# Side chain by side chain: a minibinder for a MerR family regulator

The target is a MerR family transcriptional regulator from Aurantimonas, possibly a single domain of it.

Target sequence: MNLAIGDLSRRTGVKIPTIRYYEEIGLLPAPPRSAGNRRLYGEAHLRRLGFVRHARELGFDIEAIRELLDLAGHPTRPCAKADEIATAHLADIDRKRSEEHTS

Starting binder: MDELDKFLEEAKKLRGEVAKVKDDPEKKKEVKNKLFEFAKEAKEKGKSRKEVKKFIILVIILMIIFVYNSGDDKEIIKELDKLKEEIKQ

In silico complex, binder last:
Amino acid sequence: MNLAIGDLSRRTGVKIPTIRYYEEIGLLPAPPRSAGNRRLYGEAHLRRLGFVRHARELGFDIEAIRELLDLAGHPTRPCAKADEIATAHLADIDRKRSEEHTS
Amino acid sequence: MDELDKFLEEAKKLRGEVAKVKDDPEKKKEVKNKLFEFAKEAKEKGKSRKEVKKFIILVIILMIIFVYNSGDDKEIIKELDKLKEEIKQ
Repeated sequence: MNLAIGDLSRRTGVKIPTIRYYEEIGLLPAPPRSAGNRRLYGEAHLRRLGFVRHARELGFDIEAIRELLDLAGHPTRPCAKADEIATAHLADIDRKRSEEHTS
Repeated sequence: MDELDKFLEEAKKLRGEVAKVKDDPEKKKEVKNKLFEFAKEAKEKGKSRKEVKKFIILVIILMIIFVYNSGDDKEIIKELDKLKEEIKQ
């Protein structure tokens, strides 16, 4: 599977500038290059972008998403790390709930 | 061993199954059903509202790893949206 960035954007619902931002900050790995200037995205990029999109929609910040990707790539890693991520996310949810109350 | 430790041990077993889901439709369906059952257990096993929310977030983490390993699944995405609302309350 080789997708242009426009096809990747349409399939995932993630805008092209956001995809480029995720590449820049390392959440999405740099795709293989064709001859010339085209980035070629594969199934792994599609799945990873979907992961990042869903995690962002669920309220996880970028640093939490880095840790989640690391956890996903190391299936034997202790669940204590998942507990740390969950604890931090719960605290973030409580903070946002306070901000929502003032609106 | 408290309820959090017991839940984390179950989560570890299920994460192992999620990590092994590839392009096998039967395995994918089996693991998906286990994720939905685990979400139900998260709500039943917590002794406090805060503990239930943490358990739900752990389920959310497993579900998004499932989507990462096996691709989007409309039922999982719908459940994730529902779980997100539950932890906001």

Structures and effects here are computed, not measured, with each outcome drawn from a comparison of predicted interfaces.

## Long side chains on helices 4 and 1

Problem: Does reversing the charge of binder Lys88, on helix 4, matter?

Solution: p.Lys88Glu is predicted to be neutral, so the starting design remains the reference, the best design so far. The lysine only grazes target Arg97, and glutamate grazes Arg97 and Ile93 without forming a salt bridge. Hydrogen bonds from binder Asn69 and Lys84 disappear at no apparent cost.

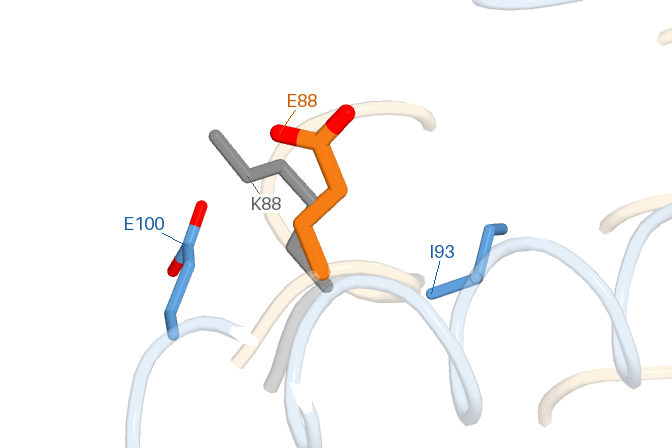
p.Lys88Glu near target Ile93 and Glu100, with the old side chain gray, the new one orange and target residues blue. These views use one predicted model apiece and draw its polar contacts as dashes; the text counts only contacts that most of the models share.

Problem: Can leucine replace binder Arg15 on helix 1?

Solution: The prediction for p.Arg15Leu is neutral, and arginine stays. It rests against target Leu71, Pro75 and Arg77, hydrogen bonding to the backbone of the latter two. Leucine hardly reaches these residues, so the contacts do not explain the tie.

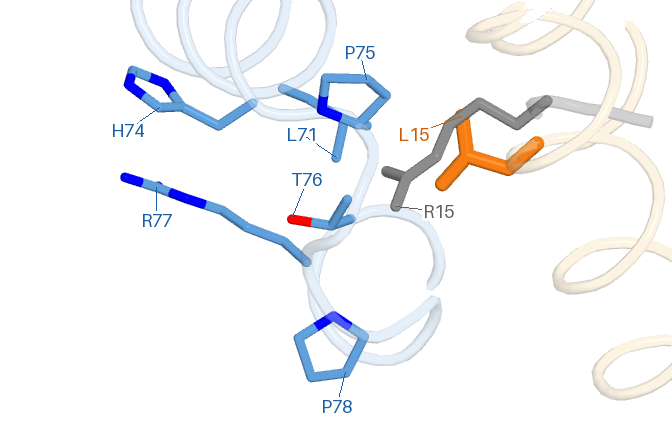
p.Arg15Leu beside target Leu71, Pro75 and Arg77.

Problem: What does arginine do in place of binder Lys84, on helix 4?

Solution: p.Lys84Arg makes no predicted difference and is not kept. Both side chains lay their carbon stems against target Leu58 and hydrogen bond to the backbone of target Glu57.

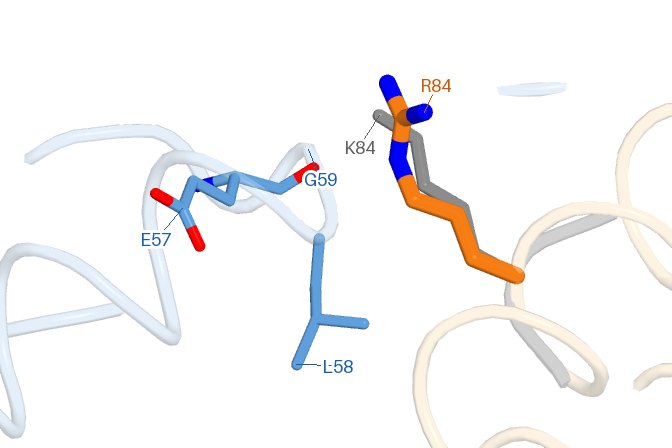
p.Lys84Arg with target Glu57, Leu58 and Gly59.

Problem: And leucine at the same position?

Solution: p.Lys84Leu is predicted to be deleterious, so lysine stays. Leucine still meets target Leu58 but cannot bond to the Glu57 backbone. Elsewhere, binder Ile64 gains target Leu58, while binder Arg15 stops packing against target Arg77. A long side chain with a polar tip seems to suit this spot, although p.Lys88Glu loses the same hydrogen bond harmlessly, so that bond is probably not the whole story.

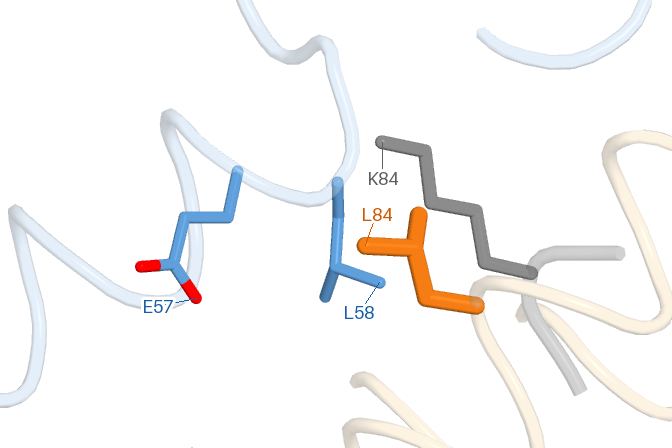
p.Lys84Leu next to target Glu57 and Leu58.

## Helix 3 and its neighbors

Problem: Does the branching of binder Ile64, on helix 3, matter?

Solution: p.Ile64Leu is predicted to be beneficial and becomes the reference. Isoleucine packs only against target Phe51, whereas leucine also reaches His54, Ala55 and Leu58. The two are the same size, but leucine branches farther from the backbone, which likely lets it fill this largely hydrophobic patch more snugly.

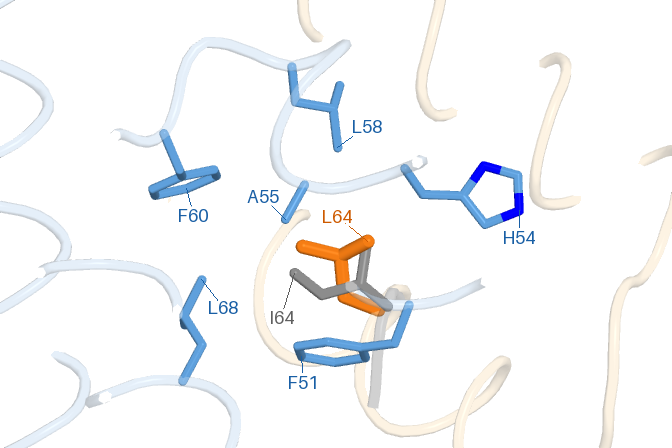
p.Ile64Leu among target Phe51, His54, Ala55 and Leu58.

Problem: What about an amide at binder position 57, on helix 3, with a ring at 80, on helix 4?

Solution: Together, p.Ile57Asn and p.Leu80Phe are predicted to be neutral, and neither is kept. Asparagine retains isoleucine's contacts with target Ala86, His89 and Leu90, adding hydrogen bonds to His89 and the Ala86 backbone. Phenylalanine retains target Leu58 and adds His54. The cost of burying an amide may offset these gains, but the swaps cannot be judged separately.

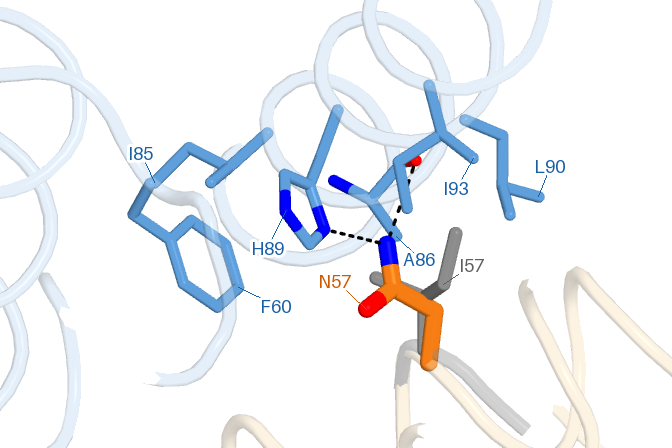
p.Ile57Asn facing target Ala86, His89 and Leu90.

Problem: How does leucine at binder position 12, on helix 1, combine with proline at 69, at the end of helix 3?

Solution: The variant with p.Lys12Leu and p.Asn69Pro is predicted to be deleterious and is dropped. Position 12 still touches target Cys79, and position 69 keeps its backbone hydrogen bond to target Arg47. Neighboring binder Tyr68 loses its own backbone bond to Arg47 while gaining contacts with target Arg48 and Leu69. Proline may strain the helix end, though either swap could be responsible.

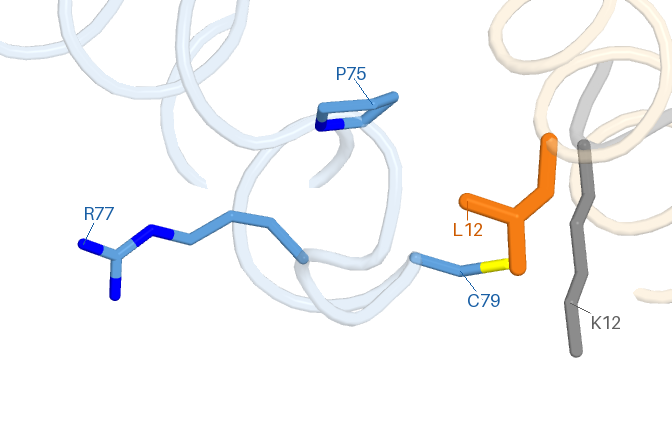
p.Lys12Leu near target Pro75, Arg77 and Cys79.

Problem: Can binder Leu80 be polar?

Solution: With p.Leu80Gln the predicted effect is neutral, and the reference stands. Glutamine preserves the packing against target Leu58 and adds a hydrogen bond to His54, while binder Asn69 loses its bond to target Arg47. The position appears tolerant of different chemistries.

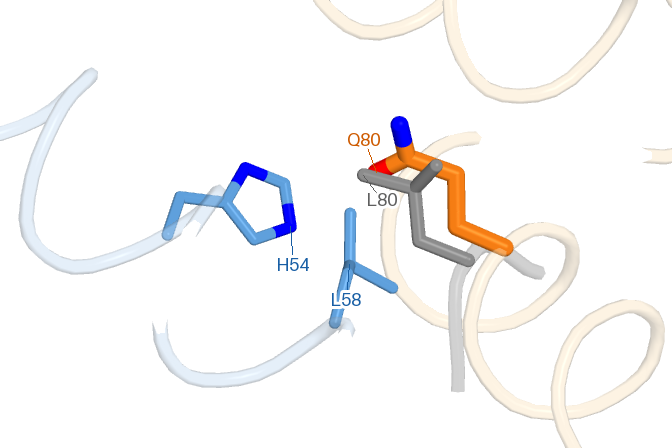
p.Leu80Gln with target His54 and Leu58.

Problem: What happens with proline at binder Val67, within helix 3?

Solution: p.Val67Pro is predicted to be strongly deleterious and is discarded. Valine only brushes target His54, yet the variant cannot be placed on the target with any confidence. Proline lacks the backbone hydrogen that a helix relies on, so it probably distorts the helix that presents binder Leu64, Ile65 and Tyr68.

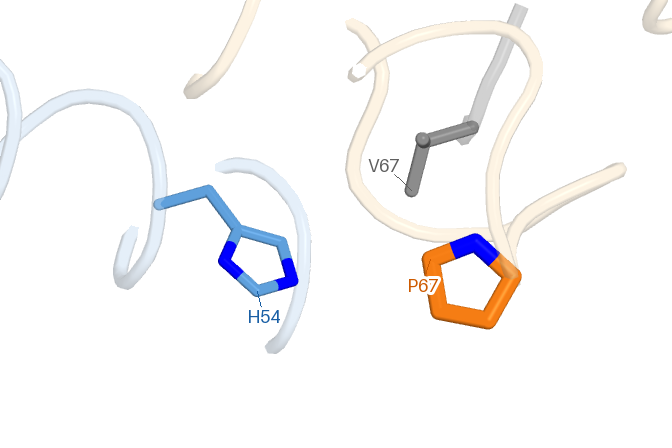
p.Val67Pro near target His54, with the variant laid onto the earlier design's pose.

Problem: How does an aromatic ring fare at binder Ile61, midway along helix 3?

Solution: A large deleterious effect is predicted for p.Ile61Phe, so isoleucine stays. It nestles against target Leu68, Ile85 and Ala86. Phenylalanine keeps Leu68 but trades the others for Leu71 and Ala82. Binder Ile60, Ile65 and Leu80 also lose contact with target Phe60, Leu71 and Leu58, respectively, suggesting that the ring wedges the surfaces apart.

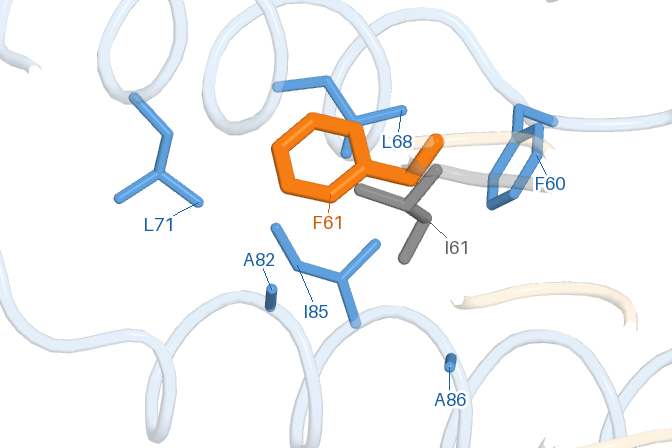
p.Ile61Phe among target Leu68, Leu71, Ala82, Ile85 and Ala86.

## The binder's tail, the loop after helix 3, and helix 1

Problem: Binder Leu8, on helix 1, faces an acidic residue. What does an amide do there?

Solution: p.Leu8Gln comes out neutral in the prediction and is not kept. Packing against target Asp83 gives way to a hydrogen bond with it. That looks like a better chemical match, but a bond that competes with water often yields little.

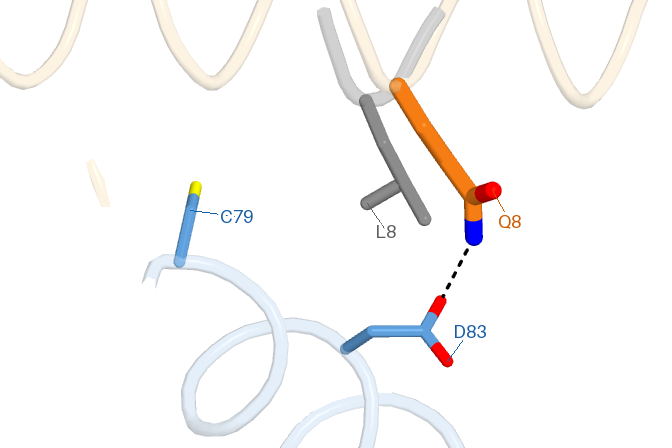
p.Leu8Gln beside target Cys79 and Asp83.

Problem: Does the identity of Gln89, at the binder's C terminus, matter?

Solution: p.Gln89Met is predicted to have no real effect, and glutamine stays. Its backbone hydrogen bond to target Arg97 fades to a glancing contact with methionine. A chain end is often mobile, which may be why the loss goes unnoticed.

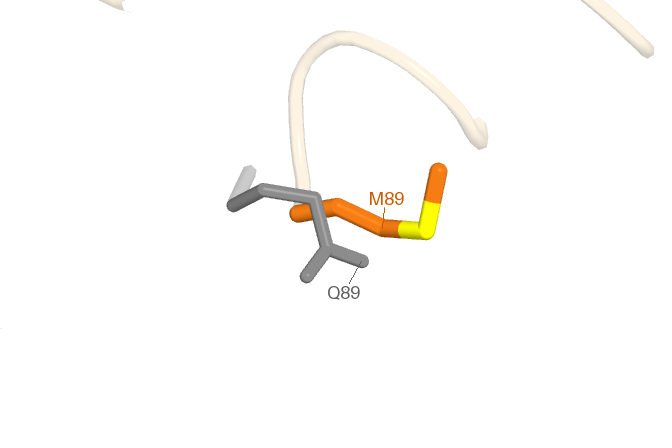
p.Gln89Met, with no target residue close enough to be drawn.

Problem: What if binder Asp72, in the loop after helix 3, becomes valine?

Solution: The predicted effect of p.Asp72Val is beneficial, making this the new reference. Aspartate hydrogen bonds to target His54, whereas valine only skims Gly50 and His54. Nearby, binder Tyr68 leaves target Arg48 and packs against Leu69 and Gly73. The gain may come from that resettling, or from no longer having to strip water from a charged group.

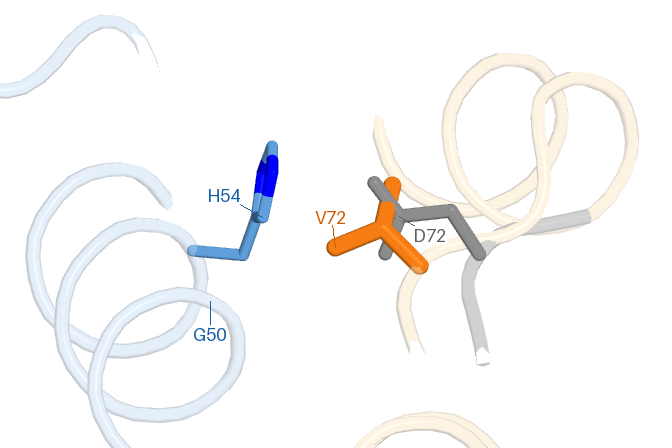
p.Asp72Val near target Gly50 and His54.

Problem: What does a longer side chain do at binder Ala19, on helix 1?

Solution: p.Ala19Met is predicted to be neutral and is not carried forward. Alanine touches target Pro75, and methionine extends to Ala72 as well. Binder Ile61 picks up target Ala82, while binder Arg15 stops packing against Pro75. Extra reach alone seems insufficient.

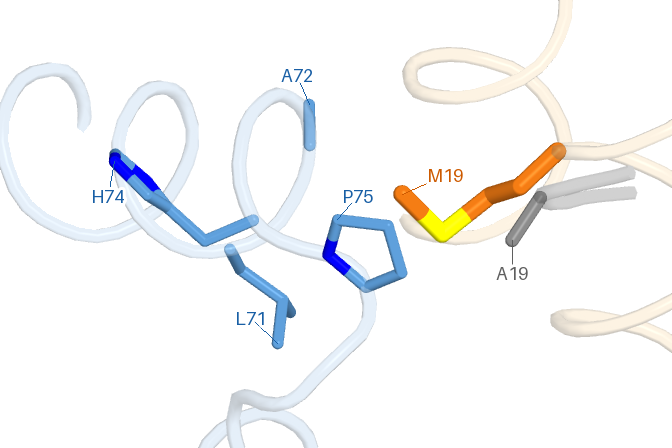
p.Ala19Met beside target Ala72 and Pro75.

Problem: And tyrosine at that position?

Solution: For p.Ala19Tyr the prediction is beneficial, and the reference now includes it. Like methionine, tyrosine packs against target Ala72 and Pro75, and binder Ile61 again gains target Ala82. Tyrosine also hydrogen bonds to the backbone of target Leu71 and Ala72. Those residues lie at the end of a helix, where carbonyls often lack partners, so a hydroxyl on a rigid ring plausibly supplies what methionine cannot.

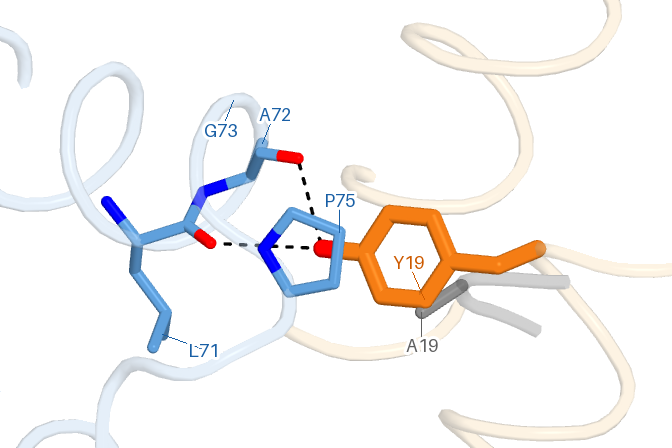
p.Ala19Tyr with target Leu71, Ala72, Gly73 and Pro75.

Problem: How do larger side chains fare at binder Ala11, on helix 1, and Asn69?

Solution: p.Ala11Arg and p.Asn69Tyr are jointly predicted to be beneficial, and both enter the reference. Alanine hardly reaches target Cys79, while arginine packs against it and forms a salt bridge with Asp83. Asparagine only grazes target Arg47 at this stage. Tyrosine bonds to Arg47 through its backbone, packs against target Ala72 and hydrogen bonds to that residue's backbone. Binder Leu8 loses Asp83, and binder Arg15 shifts its hydrogen bonding from target Leu71 and His74 to Pro75. Either swap, or both, could account for the gain.

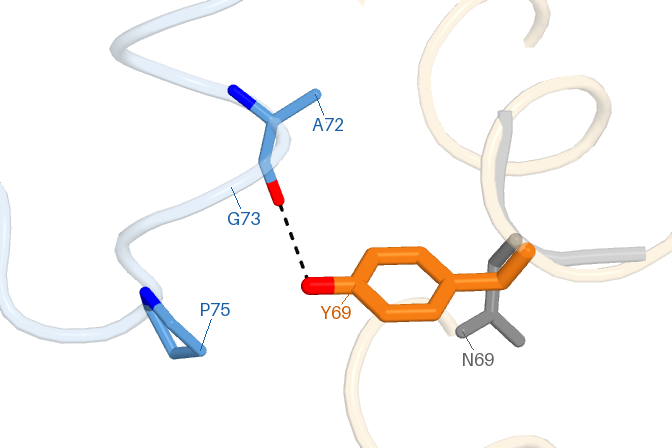
p.Asn69Tyr beside target Ala72, Gly73 and Pro75.

Problem: What if binder position 11 returns to alanine while 69 becomes lysine?

Solution: Combining p.Arg11Ala with p.Tyr69Lys is predicted to be deleterious, so Arg11 and Tyr69 stay. The salt bridge to target Asp83 vanishes and the contact with Cys79 weakens. Lysine keeps the backbone bond to target Arg47 but loses target Ala72. Binder Leu8 and Arg15 regain some earlier contacts, apparently without compensating. This supports the previous pair but still does not separate its members.

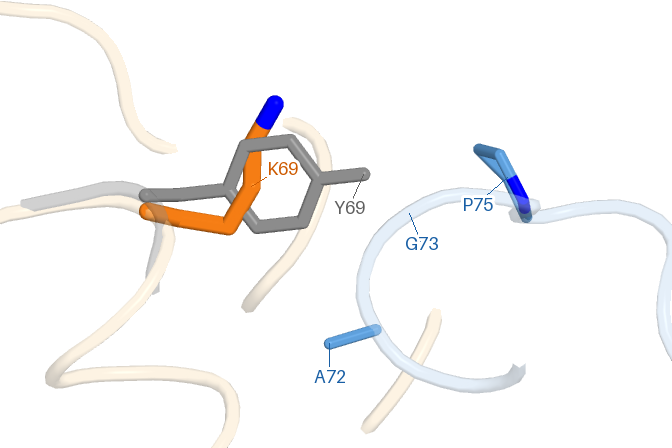
p.Tyr69Lys near target Ala72, Gly73 and Pro75.

## Where helix 3 meets target His89

Problem: What does tyrosine do in place of binder Ile57?

Solution: p.Ile57Tyr is predicted to be strongly deleterious, and the reference is unchanged. Tyrosine keeps target Ala86, His89 and Leu90, adds Phe60 and Ile93, and hydrogen bonds to His89. However, binder Lys50 loses target Leu90, binder Lys54 loses its bond to target Thr87, and binder Leu58 slides from target Ala86 to Asp83. The ring probably displaces this stretch of helix. The smaller asparagine, tolerated in a paired variant, fits with size being the difficulty.

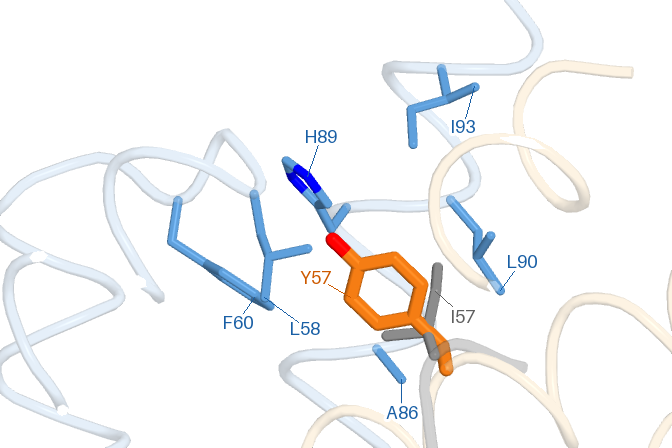
p.Ile57Tyr among target Phe60, Ala86, His89, Leu90 and Ile93.

## What this target wants

The best design carries p.Ala11Arg, p.Ala19Tyr, p.Ile64Leu, p.Asn69Tyr and p.Asp72Val. It is predicted to be far better than the start, and its interface is modelled with confidence.

Final binder: MDELDKFLEERKKLRGEVYKVKDDPEKKKEVKNKLFEFAKEAKEKGKSRKEVKKFIILVIILMLIFVYYSGVDKEIIKELDKLKEEIKQ

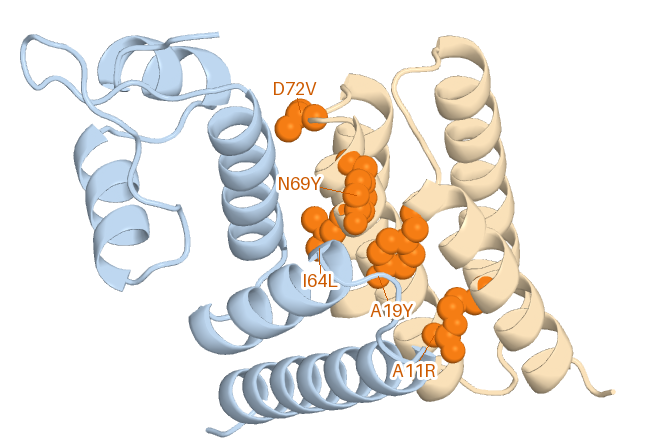
The whole final complex, with the target pale blue, the binder pale orange and side chains that differ from the start as orange spheres.

The predictions favor an intact helix 3 with medium-sized aliphatic side chains at its center. Binder Ile57 covers target Ala86, His89 and Leu90. Binder Ile61 meets target Leu68, Ala82, Ile85 and Ala86, and binder Leu64 fits against target Phe51, His54, Ala55 and Leu58. Binder Leu58, Ile60, Ile65 and Tyr68 extend this face, though none was varied.

Around that core, the predictions favor binder Tyr19 against the target's backbone near Leu71, valine over aspartate at binder position 72, and lysine or arginine at 84. Binder Arg11, pairing with target Asp83, and Tyr69, resting on target Ala72, are supported only as a pair. Binder positions 8, 15, 80, 88 and 89 tolerate the swaps tried.

The predictions disfavor the aromatic rings tried at binder positions 57 and 61, proline at 67 and possibly 69, and leucine at 84. A new contact seems most useful when it leaves the packing along helix 3 in place.